# Nanobody designs against a DUF4333 domain-containing protein

The target is a DUF4333 domain-containing protein from a Thermoleophilaceae bacterium.

Target: MTDHKKLRASGMAAALALALGLAACGGEKTDVSKPVEELNTSLKATGVTLDCPKEVDGGAGTDFECTFKGPGGDQKTTLTIKKQGDDLTVDGKDQKQFQTALEKSLGE

Starting nanobody: DVQLVESGGGLVQPGGSLRLSCAASGRSISKYLMGWFRQAPGKEREFVVAILLDEIINDAVSLEGRFTISRDNAKNTVYLQINSLRPEDTAVYYCASVLFRLRGRPVTEETMMYWGQGTLVTVSS

The two are predicted to dock like this:
């Protein structure tokens, strides 16, 4: 009755090590500057800009942090890389978090 | 925290007109995409028309020219004028909003963040 407790702890540690090892092995780097520029074009009417790194270590499904810069102050948000065929896009990982962070950065 | 409250629904005769209102509170709607959707009995909710700043975003229903959206930022309110009402316009009409929409993407139910409770329009046959 005690064997599963040890396996669960080992599984979590092994999963973390595997994730770090895969990321460290010269993994894919993605230039997200173009899809971020498209987001900023769509944000233009709000007066808020999204500041993101130009490159992200990882491919499709990789999350990365950006900052909304607006009259209401800086607000962090997380984007996710998406690819469909040749199309590279970035989206908010959580639509509600993305919209709420944008609203806060816009201010009143 | 945008709250949307629709009003102006009711029973009207075919050929009549109705103006729906969507009063917003919590935040100014001046930079939001504001849209009208409708849901007829037994059907899925469908996009009607939206406004973003001074751009009107139409769908097949609104392209018939019977639906006019307008915005009054001073009252934080959006309107839907429906003219030449037909029995098939019978539906619950919903106001919805979102602050961010990627340009070129369609306005859909799934892209909206805030919803009103709806106002019923019934067109007697």
């Amino acid at each position: 009755m005690t064997d599963h407790k040890k396996l669960r702890a080992s599984g979590m540690a092994a999963a973390l090590a595997l994730a770090l090892g895969l990321a460290a092995c010269g993994g894919e780097k993605t230039d997200v500057s173009k899809p971020v520029e498209e987001l900023n074009t769509s944000l233009k009417a709000t007066g808020v800009t999204l500041d993101c790194p130009k490159e992200v270590d990882g491919g499709a499904g990789t999350d990365f942090e950006c900052t909304f810069k607006g009259p209401g102050g800086d607000q962090k948000t997380t984007l996710t890389i998406k690819k469909q065929g040749d199309d590279l896009t970035v989206d908010g990982k959580d639509q509600k978090q993305f919209q709420t962070a944008l609203e806060k950065s816009l201010g009143e | 925290d945008v709250q949307l409250v629709e009003s102006g629904g009711g029973l009207v005769q075919p050929g009549g007109s109705l103006r729906l209102s969507c009063a917003a509170s919590g935040r100014s709607i001046s930079k939001y995409l504001m849209g009208w959707f409708r849901q007829a009995p037994g059907k899925e909710r469908e996009f009607v028309v939206a406004i973003l700043l001074d751009e009107i975003i139409n769908d097949a229903v609104s392209l018939e020219g019977r639906f006019t959206i307008s915005r009054d930022n001073a009252k934080n309110t959006v309107y839907l004028q429906i003219n030449s009402l037909r029995p098939e316009d019978t539906a619950v009409y919903y106001c919805a909003s979102v602050l961010f929409r990627l340009r070129g993407r369609p306005v859909t139910e799934e892209t909206m963040m805030y919803w009103g409770q709806g106002t019923l329009v019934t067109v007697s046959s």

Every structure and binding outcome here comes from prediction, and none has been measured.

## E to S at position 110

Binder E110, in CDR3, only grazes target Q95. Serine is predicted to be neutral, so the starting sequence remains the reference, the best design so far. S110 is just as marginal, suggesting that this side chain contributes little.

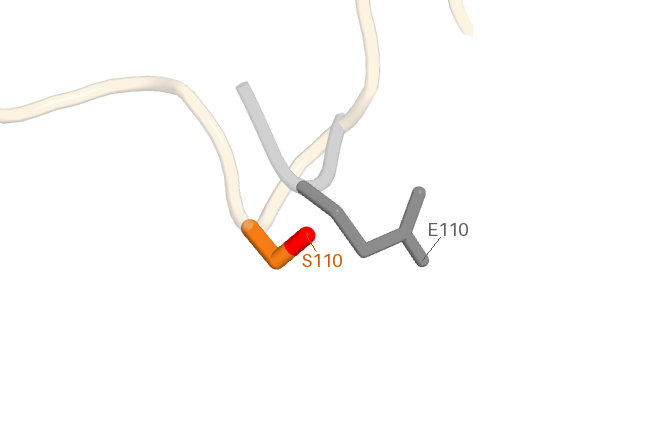
E to S at position 110, old side chain gray and new orange; target residues, blue in other close-ups, are too distant to appear. These views use one predicted model apiece and draw its polar contacts as dashes; a bond that most other predictions lack is treated as absent in the text.

## R to G at position 101

Binder R101, in CDR3, brushes target S42. With glycine, predicted affinity decreases, and the change is dropped. G101 still brushes S42, but binder L102 loses its packing against target L39, perhaps because glycine loosens the loop.

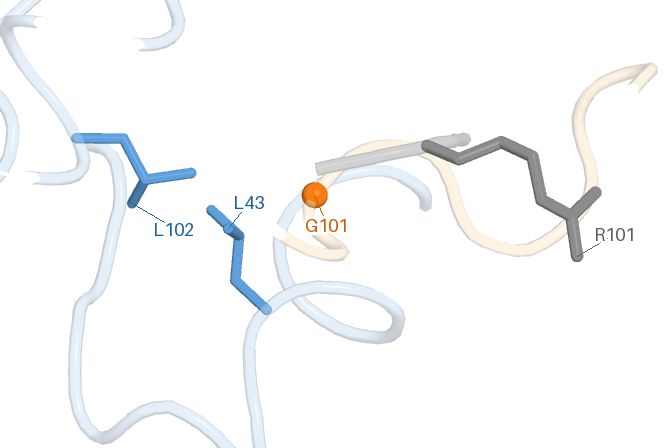
R to G at position 101, with the old binder overlaid on the new pose, near target L43 and L102.

## L to E at position 102 and T to Q at position 111

In CDR3, binder L102 rests against target L39, while binder T111 skims target Q95. The pair is predicted to leave binding about the same, and neither is kept. E102 sits near the like-charged target D91, and Q111 makes a backbone hydrogen bond to Q95. Their separate effects cannot be read from this design.

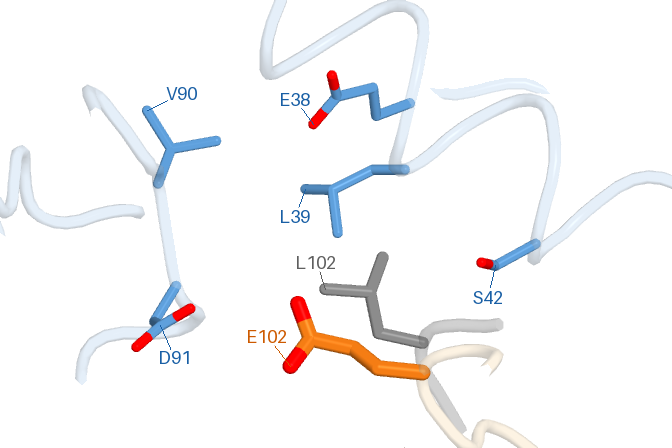
L to E at position 102, with target E38, L39, S42, V90 and D91.

## M to L at position 113

Binder M113, in CDR3, lies against target helix residues K96 and Q99. Leucine is predicted to weaken binding, so methionine stays. L113 only grazes target T100 and E103, and binder R27 loses a hydrogen bond to the E103 backbone. The branched leucine probably lacks methionine's reach.

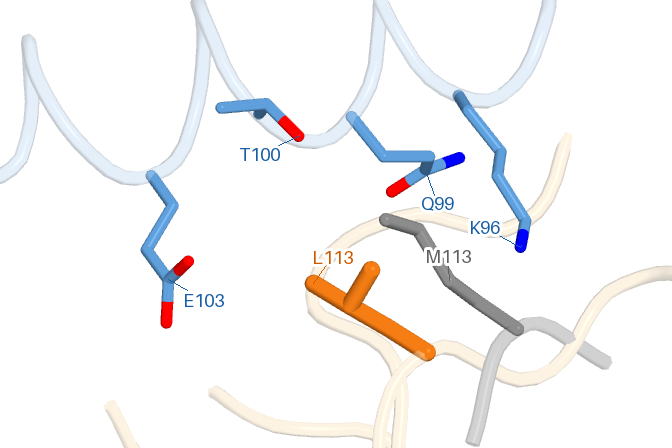
M to L at position 113, beside target K96, Q99, T100 and E103.

## L to R at position 99

Binder L99, in CDR3, nestles among target T46, L102, E103 and L106. Arginine is predicted to strengthen binding, and this design becomes the reference. R99 still contacts E103 and L106 and adds a salt bridge to target E108. Binder M113 gains contact with target T100, though binder R27 loses its E103 packing and its hydrogen bonds to the target backbone. Arginine likely suits this spot because its long stem covers the helix while its charged tip reaches the acidic residue beyond.

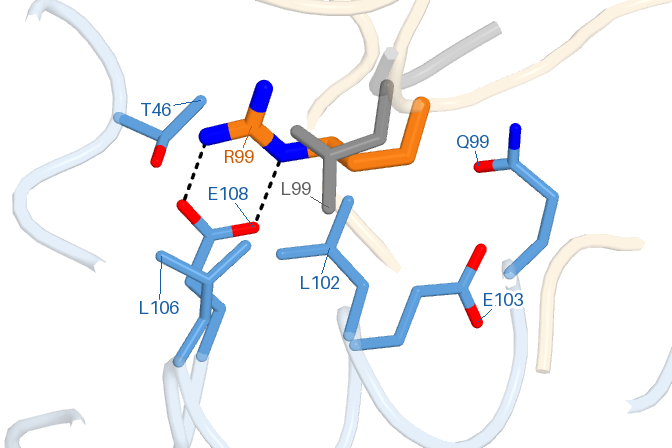
L to R at position 99, among target T46, L102, E103, L106 and E108.

## R to P at position 99

Binder R99 spans target E103, L106 and E108. Proline is predicted to be deleterious and is not kept. P99 contacts target Q99 and E103, the salt bridge is gone, and the pose shifts, with binder F100 losing target L39 and F98. Proline's constrained backbone may misplace that neighbor.

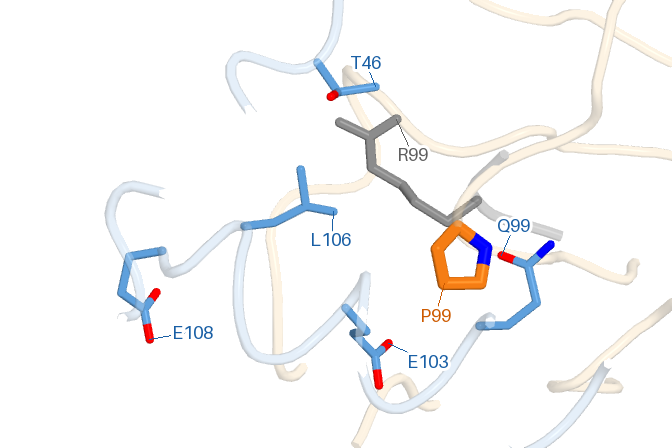
R to P at position 99, with target Q99, E103, L106 and E108.

## R to Q at position 99

Glutamine replaces the same binder arginine, the partner of target E108. Predicted affinity decreases sharply, and R99 stays. No reliable complex emerges, so the lost charge and reach are only a plausible explanation.

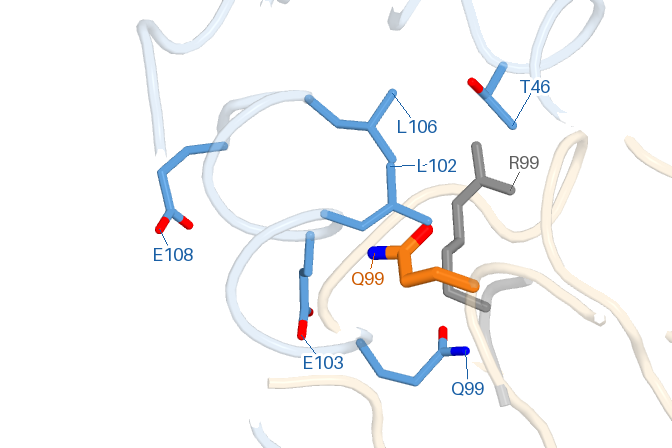
R to Q at position 99, near target E103, L106 and E108.

## M to N at position 113

Binder M113 now covers target K96, Q99 and T100. Asparagine is predicted to diminish binding, leaving the reference unchanged. N113 retains only Q99, and binder F100 loses target L39. Like leucine, asparagine seems too short to span this stretch of helix.

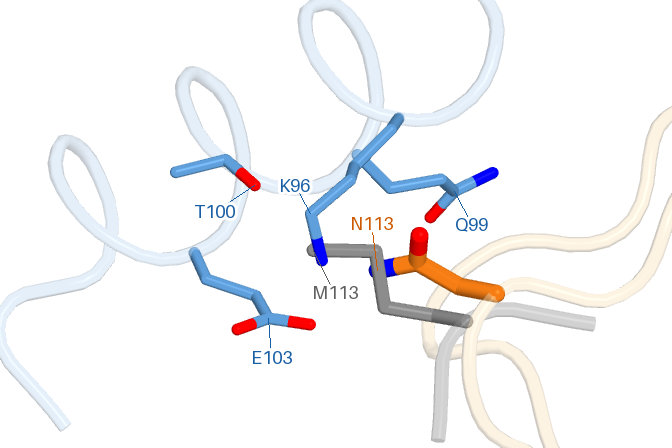
M to N at position 113, beside target K96, Q99, T100 and E103.

## R to K at position 27

In the reference, binder R27 in CDR1 forms a salt bridge with target E103. Lysine is predicted to make little difference and is not adopted. K27 merely brushes target E108, so that bridge appears dispensable.

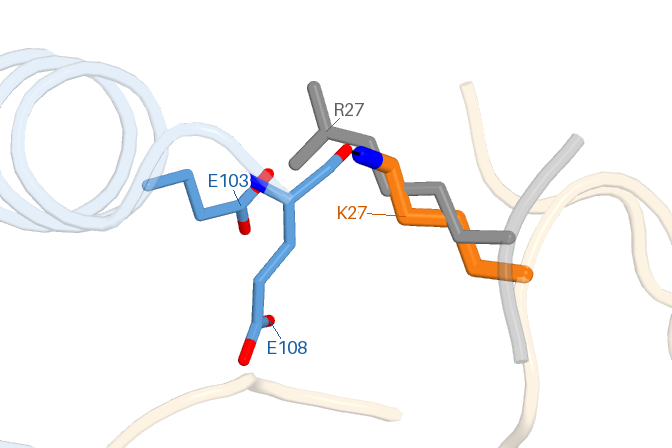
R to K at position 27, with target E103 and E108.

## Y to G at position 114

Binder Y114, in CDR3, leans on target E103 and hydrogen bonds to it. Glycine is predicted to weaken binding greatly and is discarded. G114 has no stable contact, and binder F100 trades target L39, S42 and F98 for T46. The tyrosine may help seat the whole loop.

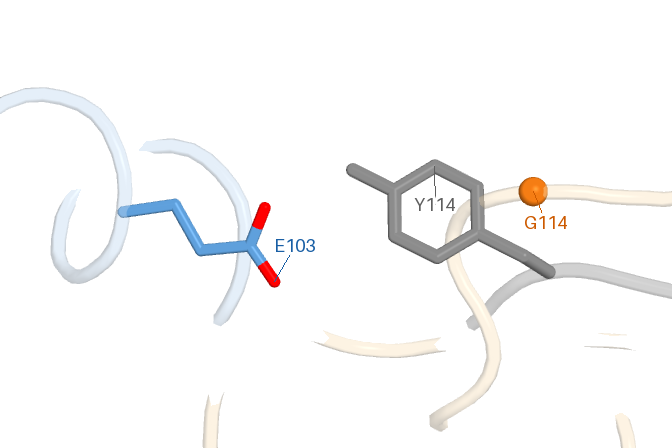
Y to G at position 114, beside target E103.

## F to E at position 100

Binder F100, in CDR3, sits among target L39, S42, L43, F98 and L102, with a backbone hydrogen bond to target Q99. Glutamate is predicted to be severely deleterious, so phenylalanine stays. The variant cannot be placed with confidence, and burying a charge in this largely hydrophobic pocket is probably costly.

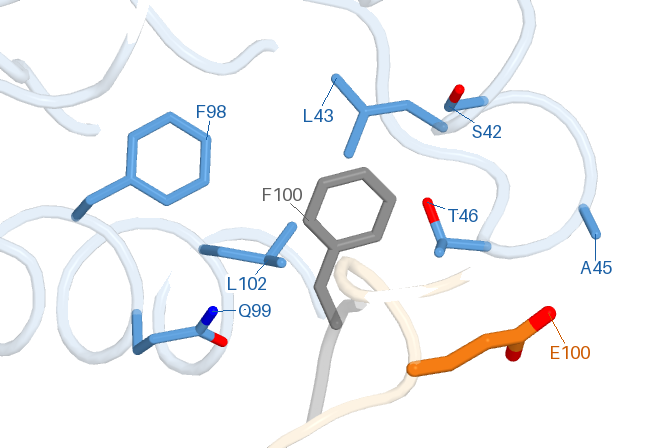
F to E at position 100, with the variant overlaid on the earlier pose, near target S42, L43, F98 and L102.

## L to E at position 102

Binder L102 now only skims target L39, S42 and D91. Made alone on the R99 background, the change to glutamate is predicted to boost binding and gives the new reference. E102 settles against L39, and binder R103 regains a backbone hydrogen bond to S42. These gains may outweigh repulsion from nearby D91. The earlier neutral design with E102 differs at binder positions 99 and 111, so context seems to matter.

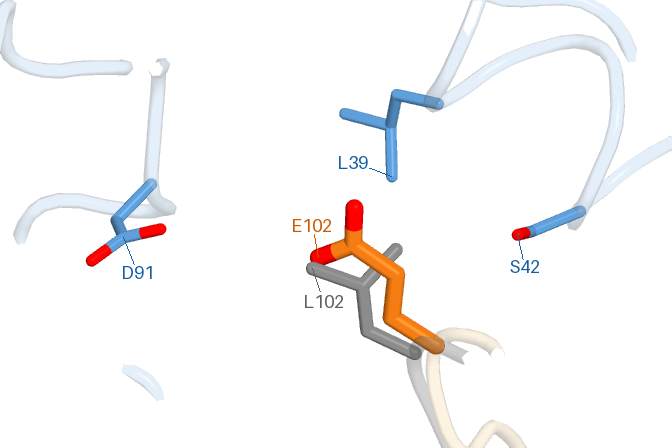
L to E at position 102, with target L39, S42 and D91.

## Y to N at position 114

Binder Y114 engages target E103 through packing and a hydrogen bond. Predicted affinity decreases with asparagine, and the reference stands. N114 finds no lasting partner, and binder R99 slips off target L106. Polarity without the ring's reach is apparently insufficient.

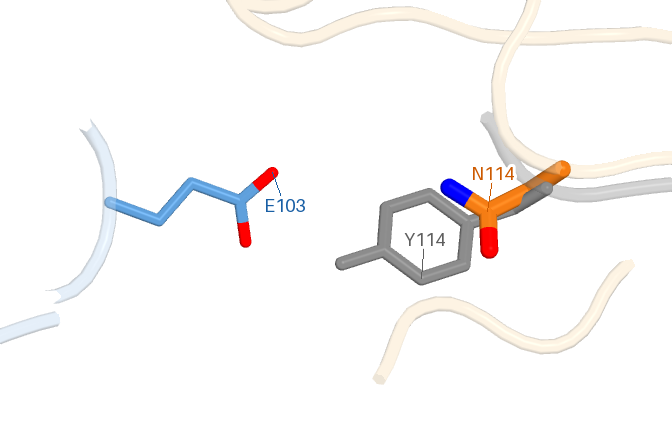
Y to N at position 114, beside target E103.

## R to I at position 27 and Y to F at position 114

Binder R27 and Y114 both contact target E103. Together the changes are predicted to diminish binding greatly, and both are dropped. I27 has no stable contact, F114 hardly reaches E103, and binder R99 loses target L106, although binder K31 gains a salt bridge to target E108. Removing two polar partners of E103 may explain the loss, but neither change is isolated.

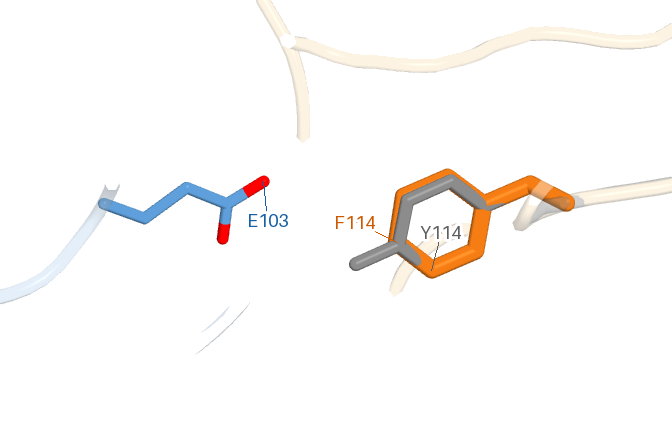
Y to F at position 114, with the old binder overlaid on the new pose, beside target E103.

## I to T at position 56 and R to L at position 99

Binder I56, in CDR2, has no persistent target contact, while binder R99 touches target E103, L106 and E108. Predicted affinity decreases steeply, so neither change is kept. T56 remains uninvolved. L99 contacts target L102, E103 and L106 and makes a backbone hydrogen bond to target Q99. Several CDR1 hydrogen bonds return, but the salt bridges to E108 and E103 disappear. Losing arginine is the likelier cause, though position 56 may contribute.

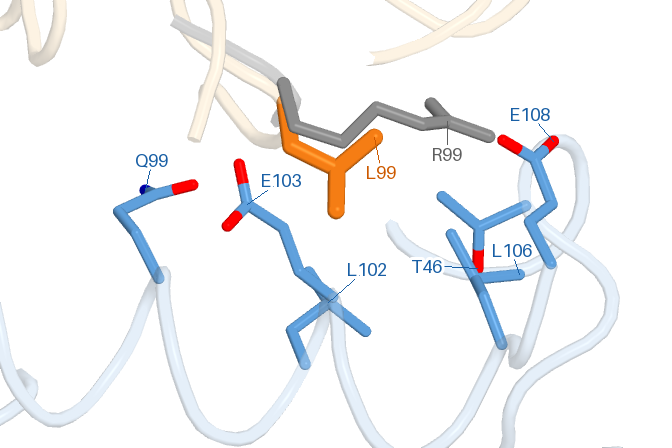
R to L at position 99, among target Q99, L102, E103, L106 and E108.

## R to Y at position 101 and T to M at position 111

Neither binder R101 nor T111 holds a steady target contact in the reference. The pair is predicted to be beneficial, and both are carried forward. Y101 still has no firm partner, while M111 makes a backbone hydrogen bond to target Q95. Binder E102 loses its packing with target L39, and binder R103 its bond to target S42. These contacts do not clearly explain the gain, and neither change can be credited alone.

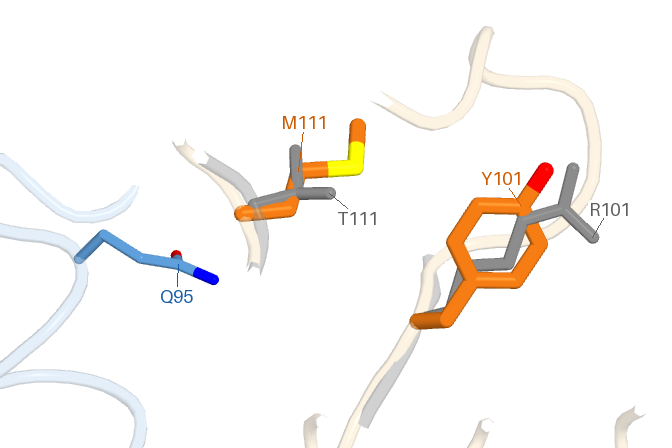
T to M at position 111 and R to Y at position 101, with target Q95.

## F to I at position 100

Binder F100 still occupies the pocket formed by target L39, S42, L43, F98 and L102, and keeps its backbone hydrogen bond to target Q99. Isoleucine is predicted to weaken binding drastically, so the reference is unchanged. The model gives no trustworthy placement from which to read new contacts. Since both glutamate and isoleucine fare badly, the pocket probably needs the size and flat shape of the aromatic ring as well as its hydrophobicity.

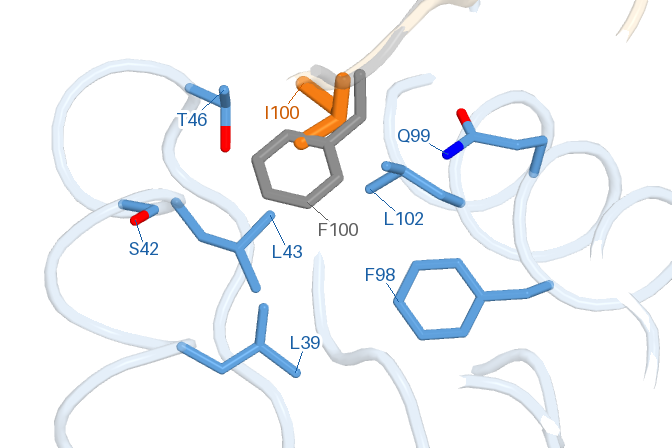
F to I at position 100, among target L39, S42, L43, F98 and L102.

## The final design

The last reference is the best overall: DVQLVESGGGLVQPGGSLRLSCAASGRSISKYLMGWFRQAPGKEREFVVAILLDEIINDAVSLEGRFTISRDNAKNTVYLQINSLRPEDTAVYYCASVRFYERGRPVTEEMMMYWGQGTLVTVSS

It carries L to R at position 99, R to Y at position 101, L to E at position 102 and T to M at position 111. Its predicted binding is far stronger than that of the starting nanobody, and its confidently modelled interface also includes a salt bridge from binder R105 to target D91.

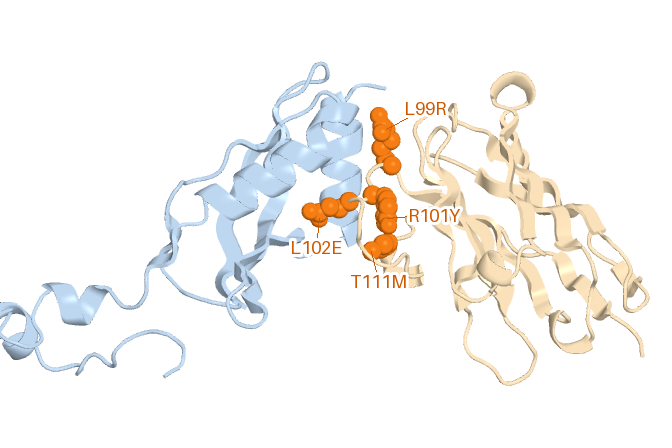
The final complex, with the target pale blue, the binder pale orange and the changed side chains as orange spheres.

## What this target wants from a binder

The predictions favor a CDR3 anchored by phenylalanine at position 100, in the helical pocket lined by target L39, L43, F98 and L102. Beside it they favor arginine at position 99, long enough to cross target L106 and pair with E108. Methionine at position 113 suits the surface of target K96 and Q99, and tyrosine at position 114 offers target E103 both a ring and a hydroxyl.

Binder glutamate at position 102 is favored in the R99 background, as is the pairing of Y101 with M111. Serine at position 110 and lysine at position 27 are tolerated. The predictions argue against shorter, uncharged residues at position 99, glutamate or isoleucine at 100, glycine at 101, shorter side chains at 113 or 114, and stripping target E103 of both its polar partners.